Designing a minibinder against the toxin RelE

The target is the addiction module toxin RelE: MSEASGYKPIVWVASTKRDLKEMPEDIQDEVGYALEQVQRGETPDSAEPLHGKLSGVFEIKADDEDGATYRTIYTTKIGDVIYALDAFKKKSKTGLSTPKTDLDRVEQRLKWAREHHAKQK

The starting minibinder is: MIEKYYKKLLENDLPIDYEEIAEELVKEGLSAEEIQKLFEDFVERMYKEGKLSKEDYENHKFNIPMAIDMLKQ

Modelled complex:
Amino acid sequence: MSEASGYKPIVWVASTKRDLKEMPEDIQDEVGYALEQVQRGETPDSAEPLHGKLSGVFEIKADDEDGATYRTIYTTKIGDVIYALDAFKKKSKTGLSTPKTDLDRVEQRLKWAREHHAKQK
Amino acid sequence: MIEKYYKKLLENDLPIDYEEIAEELVKEGLSAEEIQKLFEDFVERMYKEGKLSKEDYENHKFNIPMAIDMLKQ
């Protein structure tokens, strides 16, 4: 079955690619490698599913040498492309869950991606 | 209007952060409608000049209306 092995392009939503490029180089490399796996139809070990309103969305976690965690949010569930929805540094070292404001932006961008797909022929 | 801005917009790294640029253009006095037309004309010209793949062209077109909606908020 070639469907799982097809190469999917990435649509970078809003500022997501620029936000990723502003992260430390080792984070960019780690996320880039993971996203290449996603393009080949794989789920990287560093990717975890989100739930609820964000069902079908995944986050890639990457830590820098100082222990800060960076997250890159994507979905493959809309058409035959990967939407890279957001990229951000986790706000707190306390280990608390991702703040609601970070997920609100992801939810809005997911809504936009779905609307864009629905408008295509 | 595109002739005034085309080279300046090309100086941005791709993919362009349309939200950030739109905010700057508002400070220069452009309306949301003028900015949307400018961005659409910019993307069409880049594509006609062979500067964008079809995939990049579609990515840019996806992001323009999002940036304009942010100005309305």
């Amino acid at each position: 079955m070639s469907e799982a092995s097809g190469y999917k392009p990435i649509v970078w939503v809003a500022s997501t690619k620029r936000d990723l490029k502003e992260m430390p180089e080792d984070i960019q490399d780690e996320v880039g490698y993971a996203l290449e796996q996603v393009q080949r139809g794989e789920t990287p070990d560093s990717a975890e599913p989100l739930h609820g309103k964000l069902s079908g969305v995944f986050e890639i976690k990457a830590d820098d040498e100082d222990g800060a965690t960076y997250r890159t949010i994507y979905t493959t569930k809309i058409g035959d492309v990967i939407y890279a929805l957001d990229a951000f540094k986790k706000k707190s070292k306390t280990g608390l869950s991702t703040p609601k404001t970070d997920l609100d932006r992801v939810e809005q961008r997911l809504k936009w991606a779905r609307e864009h797909h629905a408008k295509q022929k | 209007m595109i002739e005034k801005y085309y080279k300046k917009l090309l100086e941005n790294d791709l993919p362009i952060d349309y939200e950030e640029i739109a905010e700057e253009l508002v400070k220069e006095g452009l309306s949301a409608e003028e900015i949307q037309k400018l961005f659409e004309d910019f993307v069409e010209r880049m594509y006609k000049e062979g500067k964008l793949s079809k995939e990049d062209y579609e990515n840019h077109k996806f992001n323009i209306p999002m940036a304009i909606d942010m100005l309305k908020q």

Every structure and every effect on binding described here is a computer prediction rather than a measurement.

What happens when the binder takes E20Y in its second helix together with N59W and M66V in its fourth? Predicted affinity decreases sharply. In the starting design, Glu20 forms a salt bridge with target Arg18, Asn59 lies against target Val11 and Trp12 and hydrogen-bonds to the Trp12 backbone, and Met66 rests on target Val13 and Trp112. The variant cannot be placed reliably on RelE. Trading two polar contacts for bulky rings may be costly, but this trial cannot divide the blame.

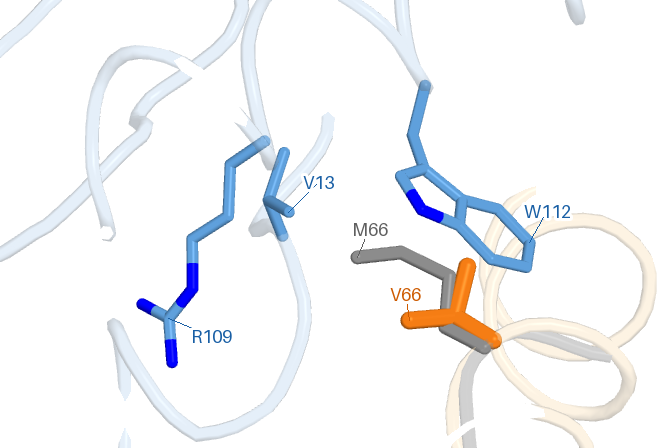
M66V, with the variant laid onto the earlier pose, near target Val13, Arg109 and Trp112; the old side chain is gray, the new one orange and the target's residues blue. Each close-up shows one of several predicted models, with close polar atoms joined by dashes; the text goes by what most predictions agree on, which may be fewer bonds.

How does N63F, in the fourth helix, fare alone? It is computed to be strongly unfavorable. The binder's Asn63 hydrogen-bonds to the backbone of target Trp12 and Ala14, where a strand gives way to a loop. A phenyl ring cannot make those bonds and needs more room, which probably explains why no dependable binding mode emerges.

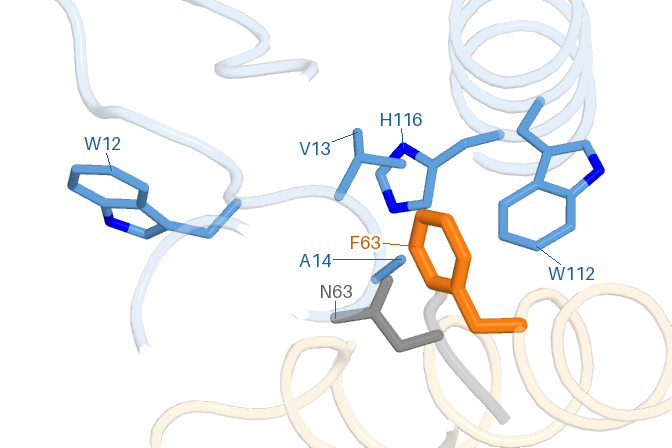
N63F beside target Trp12, Val13, Ala14, Trp112 and His116.

Does shortening an acid in the second helix, with E19D, matter? Predicted affinity decreases, and the binder's placement becomes uncertain. Its Glu19 has no consistent contact with RelE, and aspartate keeps the charge, so the contacts offer no explanation. Aspartate's lower tendency to form helices is one possibility.

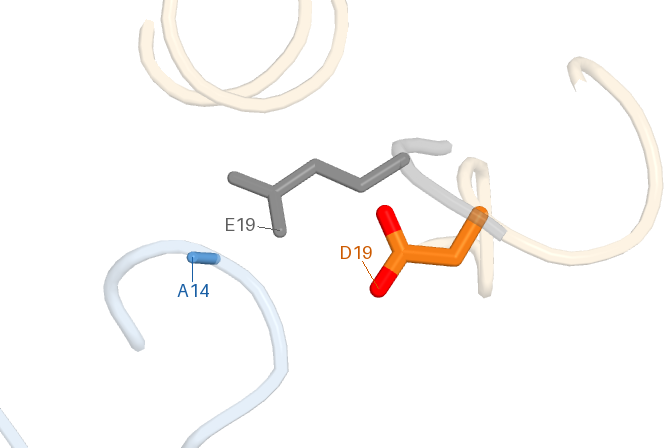
E19D, with target Ala14 in view.

What about D17N, which turns an acid in a binder loop into an amide? The mutation is computed to be unfavorable, with no trustworthy model of the complex. Asp17 lies against target Arg18 and forms a salt bridge with it. Asparagine is nearly the same size but neutral, suggesting that the negative charge is what counts.

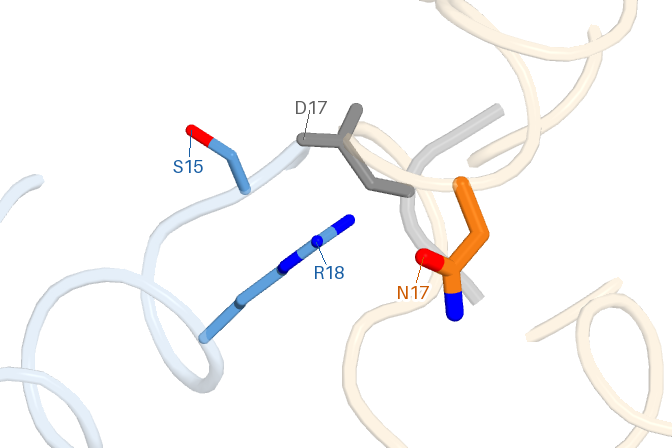
D17N, overlaid on the earlier pose, near target Ser15 and Arg18.

Suppose the fourth helix takes F62L, N63H and D69S at once: what follows? A large decrease in predicted affinity, and no settled position on the target. The binder's Phe62 ordinarily nestles among target Val11, Val13, Tyr83, Ala113 and His116, while its Asp69 touches target Trp112. Leucine may cover that largely nonpolar patch less well, and histidine may miss the backbone bonds of Asn63, but the effects cannot be separated.

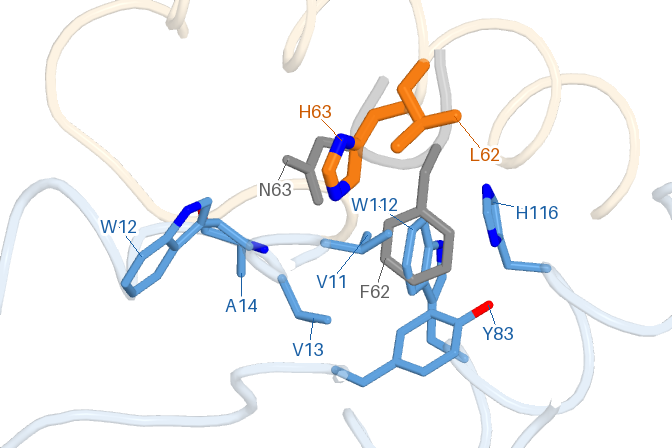
F62L and N63H among target Val11, Trp12, Val13, Ala14, Tyr83, Trp112 and His116.

What does P15K do in the binder's loop? Predicted affinity decreases, so the starting design is still the current lead. Pro15 rests against target Lys17, whereas the variant has no reliable bound arrangement. The target helix here carries Lys17, Arg18 and Lys21, and it plausibly repels another positive charge.

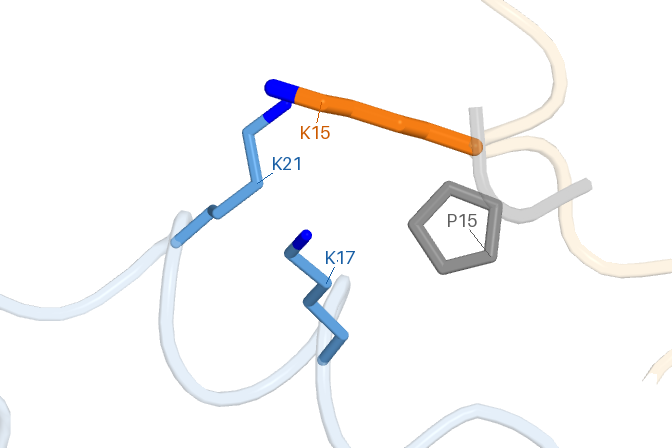
P15K, superimposed on the earlier pose, beside target Lys17 and Lys21.

And M66V by itself? Predicted affinity increases, and this variant becomes the current lead. Where Met66 touches both Val13 and Trp112 of the target, Val66 keeps only Trp112, and the binder's Asp69 gains a hydrogen bond to that tryptophan. A compact hydrophobic side chain may let the helix settle better against the ring. The first trial's loss now points toward E20Y, N59W or the combination, showing how a useful mutation can hide among others.

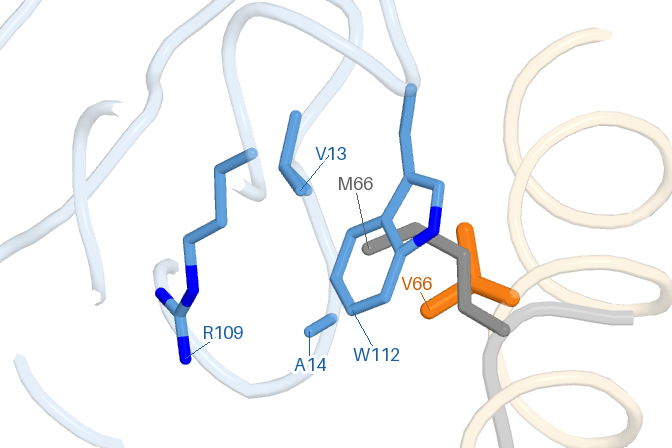
M66V near target Val13, Ala14, Arg109 and Trp112.

With Val66 in place, what comes of trimming the methionine one turn along, through M70A? This is computed to be unfavorable. Met70 leans on target Trp112, and alanine makes no lasting contact. The binder also loses the hydrogen bond from Asp69 to target Trp112 and the packing of Asn59 against target Trp12. A new salt bridge from binder Asp13 to target Lys21 apparently fails to compensate for the looser hold on the tryptophans.

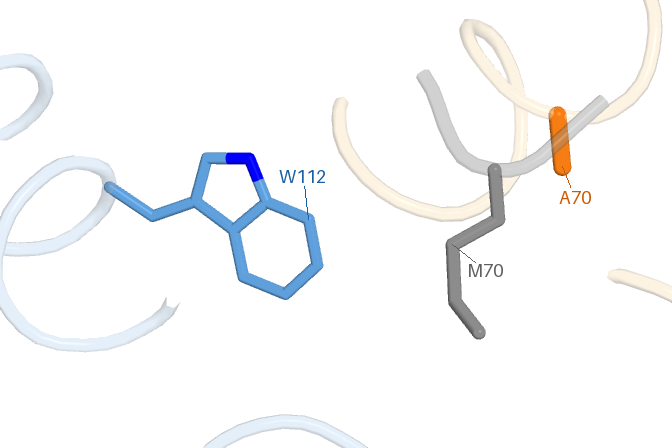
M70A beside target Trp112.

How does the design respond to K37E, a charge reversal in its third helix? Its predicted affinity decreases. Neither side chain steadily touches RelE, yet contacts shift elsewhere. Binder Asn59 gains a hydrogen bond to the backbone of target Ile10 but stops packing against Trp12, Pro15 leaves target Lys17, and Asp69 loses its bond to target Trp112. Those losses may account for the result, though how the mutation causes them is unclear.

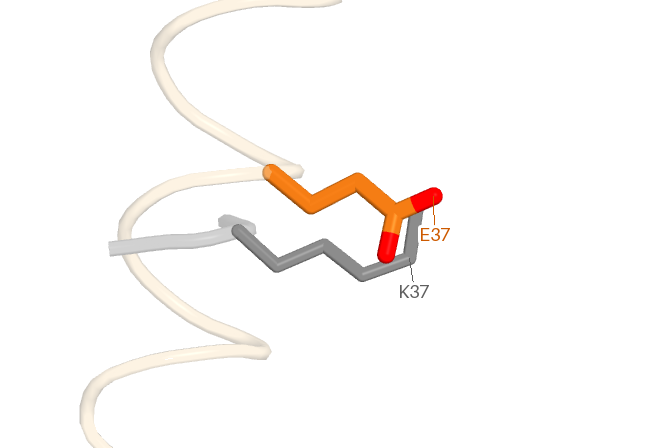
K37E, with no target residue close enough to draw.

What if the loop takes P15V? Predicted affinity is essentially unchanged, and the current lead keeps its proline. Valine extends the contact from target Lys17 to Arg18 and Lys21 as well, presumably along their hydrocarbon stems. An uncharged side chain seems acceptable where lysine is not, but touching more of the target need not improve a design.

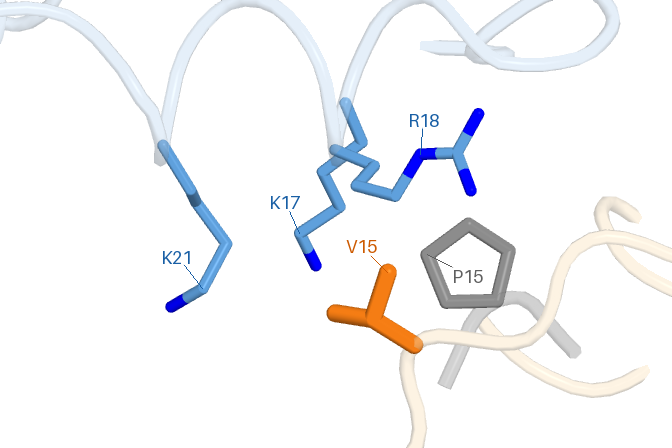
P15V alongside target Lys17, Arg18 and Lys21.

What is the effect of one extra carbon in the fourth helix, through V66I? The mutation is computed to be highly unfavorable. Val66 sits against target Trp112, while the isoleucine variant finds no convincing placement. Crowding is conceivable, but size alone is a poor explanation, since the starting design accommodates methionine. Isoleucine's stiffer, branched shape may fit badly in this setting.

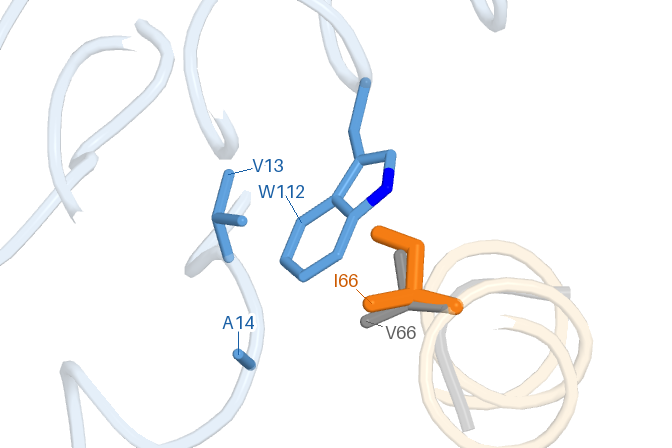
V66I near target Val13, Ala14 and Trp112.

Does removing a charge early in the fourth helix, with E55Q, make a difference? It is computed to be about neutral and is not carried forward. Glutamate and glutamine both touch target Pro9 and hydrogen-bond to the backbone of target Ile10. These contacts appear not to need a charge, unlike the salt bridge of binder Asp17.

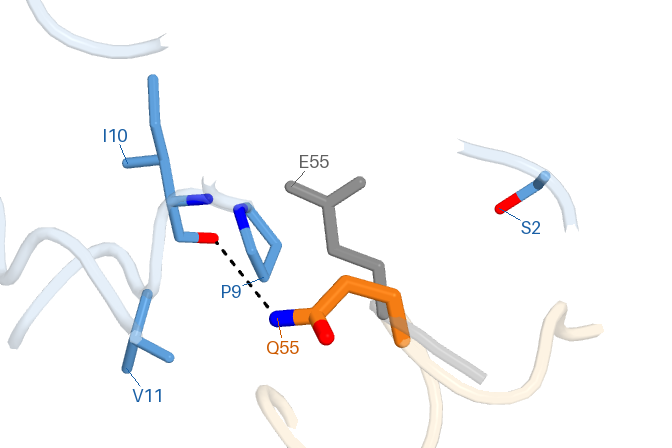
E55Q with target Ser2, Pro9, Ile10 and Val11.

Can a long, charged side chain serve in the fourth helix, as in N63K? Predicted affinity decreases steeply, and the modelled complex becomes unreliable. Lysine can donate hydrogen bonds, but it probably cannot reproduce the way the short amide of Asn63, both donor and acceptor, meets the backbone of target Trp12 and Ala14.

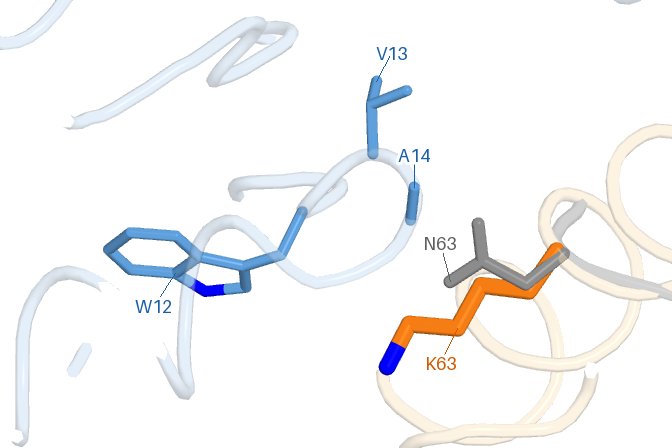
N63K, laid onto the earlier pose, by target Trp12, Val13 and Ala14.

What of N63W at the same position? This too is computed to be very unfavorable, leaving the binding mode unresolved. Tryptophan's large ring seems ill suited to the spot where asparagine bonds to the target backbone. Phenylalanine, lysine and tryptophan each cause a large loss alone, which suggests that both the size and the bonding geometry of Asn63 matter.

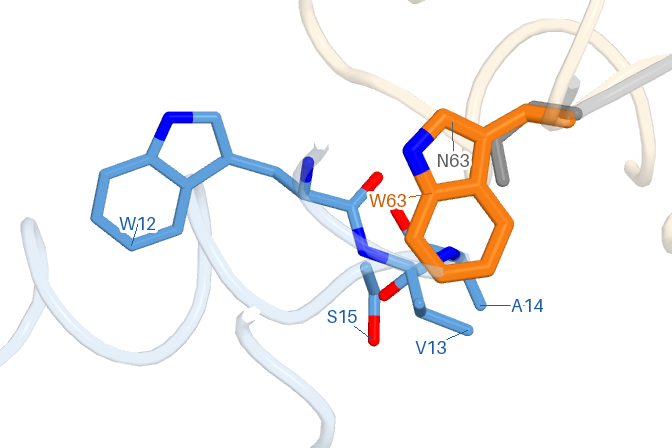
N63W, overlaid on the earlier pose, by target Trp12, Val13, Ala14 and Ser15.

How do N59S, F62Y and D69E fare together, each staying within its chemical family? Predicted affinity decreases greatly, and no credible placement remains. Serine may fall short of the target Trp12 backbone that Asn59 reaches. Tyrosine adds a hydroxyl to the mostly nonpolar surroundings of Phe62, and glutamate may overshoot the bond from Asp69 to target Trp112. Any of these could contribute, as none is tested alone.

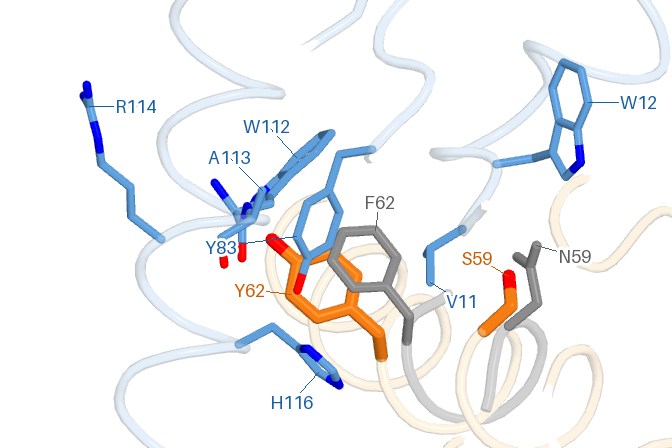
F62Y and N59S, laid onto the earlier pose, among target Val11, Trp12, Tyr83, Trp112, Ala113, Arg114 and His116.

What results from P15I and D17K in the loop, combined with V66M? The set is computed to be strongly unfavorable, and its contacts cannot be assigned with confidence. D17K replaces the acid paired with target Arg18 by a like charge, and V66M undoes the earlier gain beside target Trp112. Both are plausible causes, while the effect of isoleucine near target Lys17 is unknown.

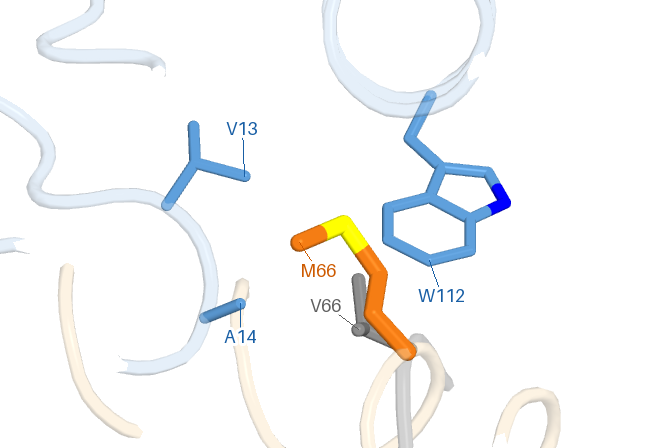
V66M near target Val13, Ala14 and Trp112.

What results from P15V in the loop, combined with P65Y and M70A in the fourth helix? Predicted affinity increases greatly, and all three mutations join Val66 in the current lead. Val15 again spans target Lys17, Arg18 and Lys21. Pro65 has no regular partner, whereas Tyr65 hydrogen-bonds to target Glu115, and Ala70 this time retains contact with target Trp112. Binder Asp17 and Asn63 gain packing against target Ser15 and Ala14 respectively, while Phe62 gives up target Tyr83 and Ala113.

Since P15V alone is neutral and M70A alone unfavorable, P65Y is a tempting explanation: it adds a polar contact and removes a proline, which tends to distort helices. It is never tried alone, however, so the credit belongs to the combination.

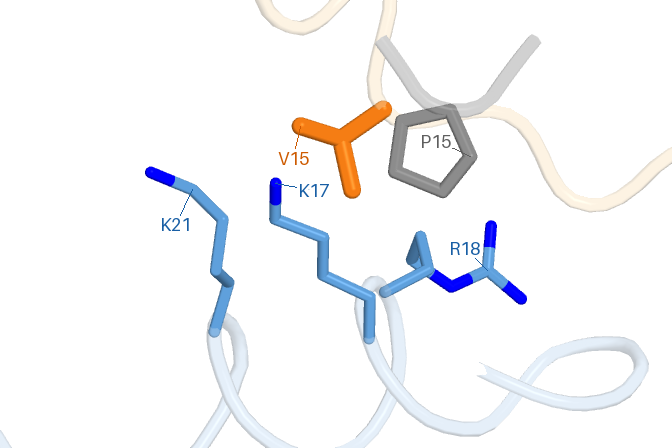
P15V beside target Lys17, Arg18 and Lys21.

How does V66I behave in this new setting? Predicted affinity holds about level, and the current lead keeps valine. Both side chains lie against target Ala14 and Trp112. The mutation that was so costly earlier is now tolerated, perhaps because the changes at binder positions 65 and 70 alter how the helix sits. A verdict on one mutation can depend on the sequence around it.

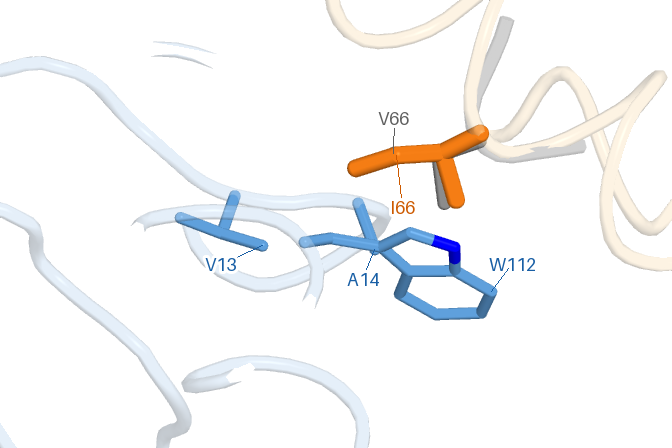
V66I with target Val13, Ala14 and Trp112.

The best design overall carries P15V, P65Y, M66V and M70A, with a confidently modelled interface and a predicted affinity far above that of the start. Its sequence is: MIEKYYKKLLENDLVIDYEEIAEELVKEGLSAEEIQKLFEDFVERMYKEGKLSKEDYENHKFNIYVAIDALKQ

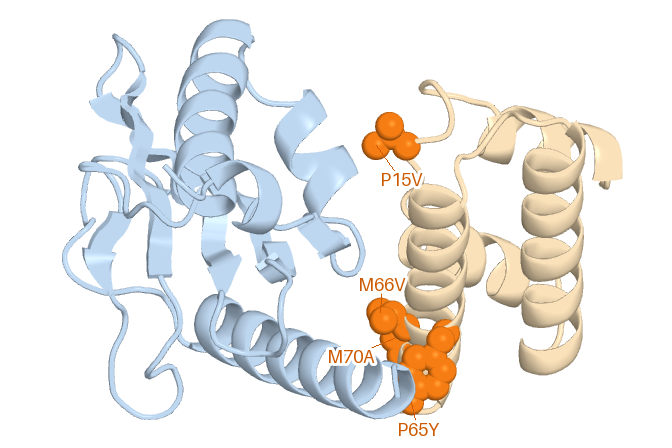
The whole final complex, with the target pale blue, the binder pale orange and the side chains that differ from the start as orange spheres.

What, then, does RelE want from a binder? The predictions favor a helix that meets the target's backbone with short amides: Asn59 bonding to target Trp12, and Asn63 to target Trp12 and Ala14. The evidence is firmest for Asn63, where every replacement tried is strongly unfavorable. Between them, Phe62 lays an aromatic ring against target Val11, Val13, Trp112 and His116, although its replacements are tested only alongside other mutations.

Around target Trp112, the predictions favor a compact hydrophobic valine at binder position 66 and a hydrogen bond from Asp69. Tyr65, reaching target Glu115, is favored as part of a set with Val15 and Ala70. Opposite the target's basic stretch of Lys17, Arg18 and Lys21, the favored design keeps the acids Asp17 and Glu20 paired with Arg18, and a small nonpolar residue at position 15.

The same predictions argue against adding positive charge to that binder loop, neutralizing Asp17, or putting long or bulky side chains at position 63. They also advise caution with Ala70 and Ile66, whose effects depend on the rest of the design, and with mutations outside the interface, since E19D and K37E both lower predicted affinity.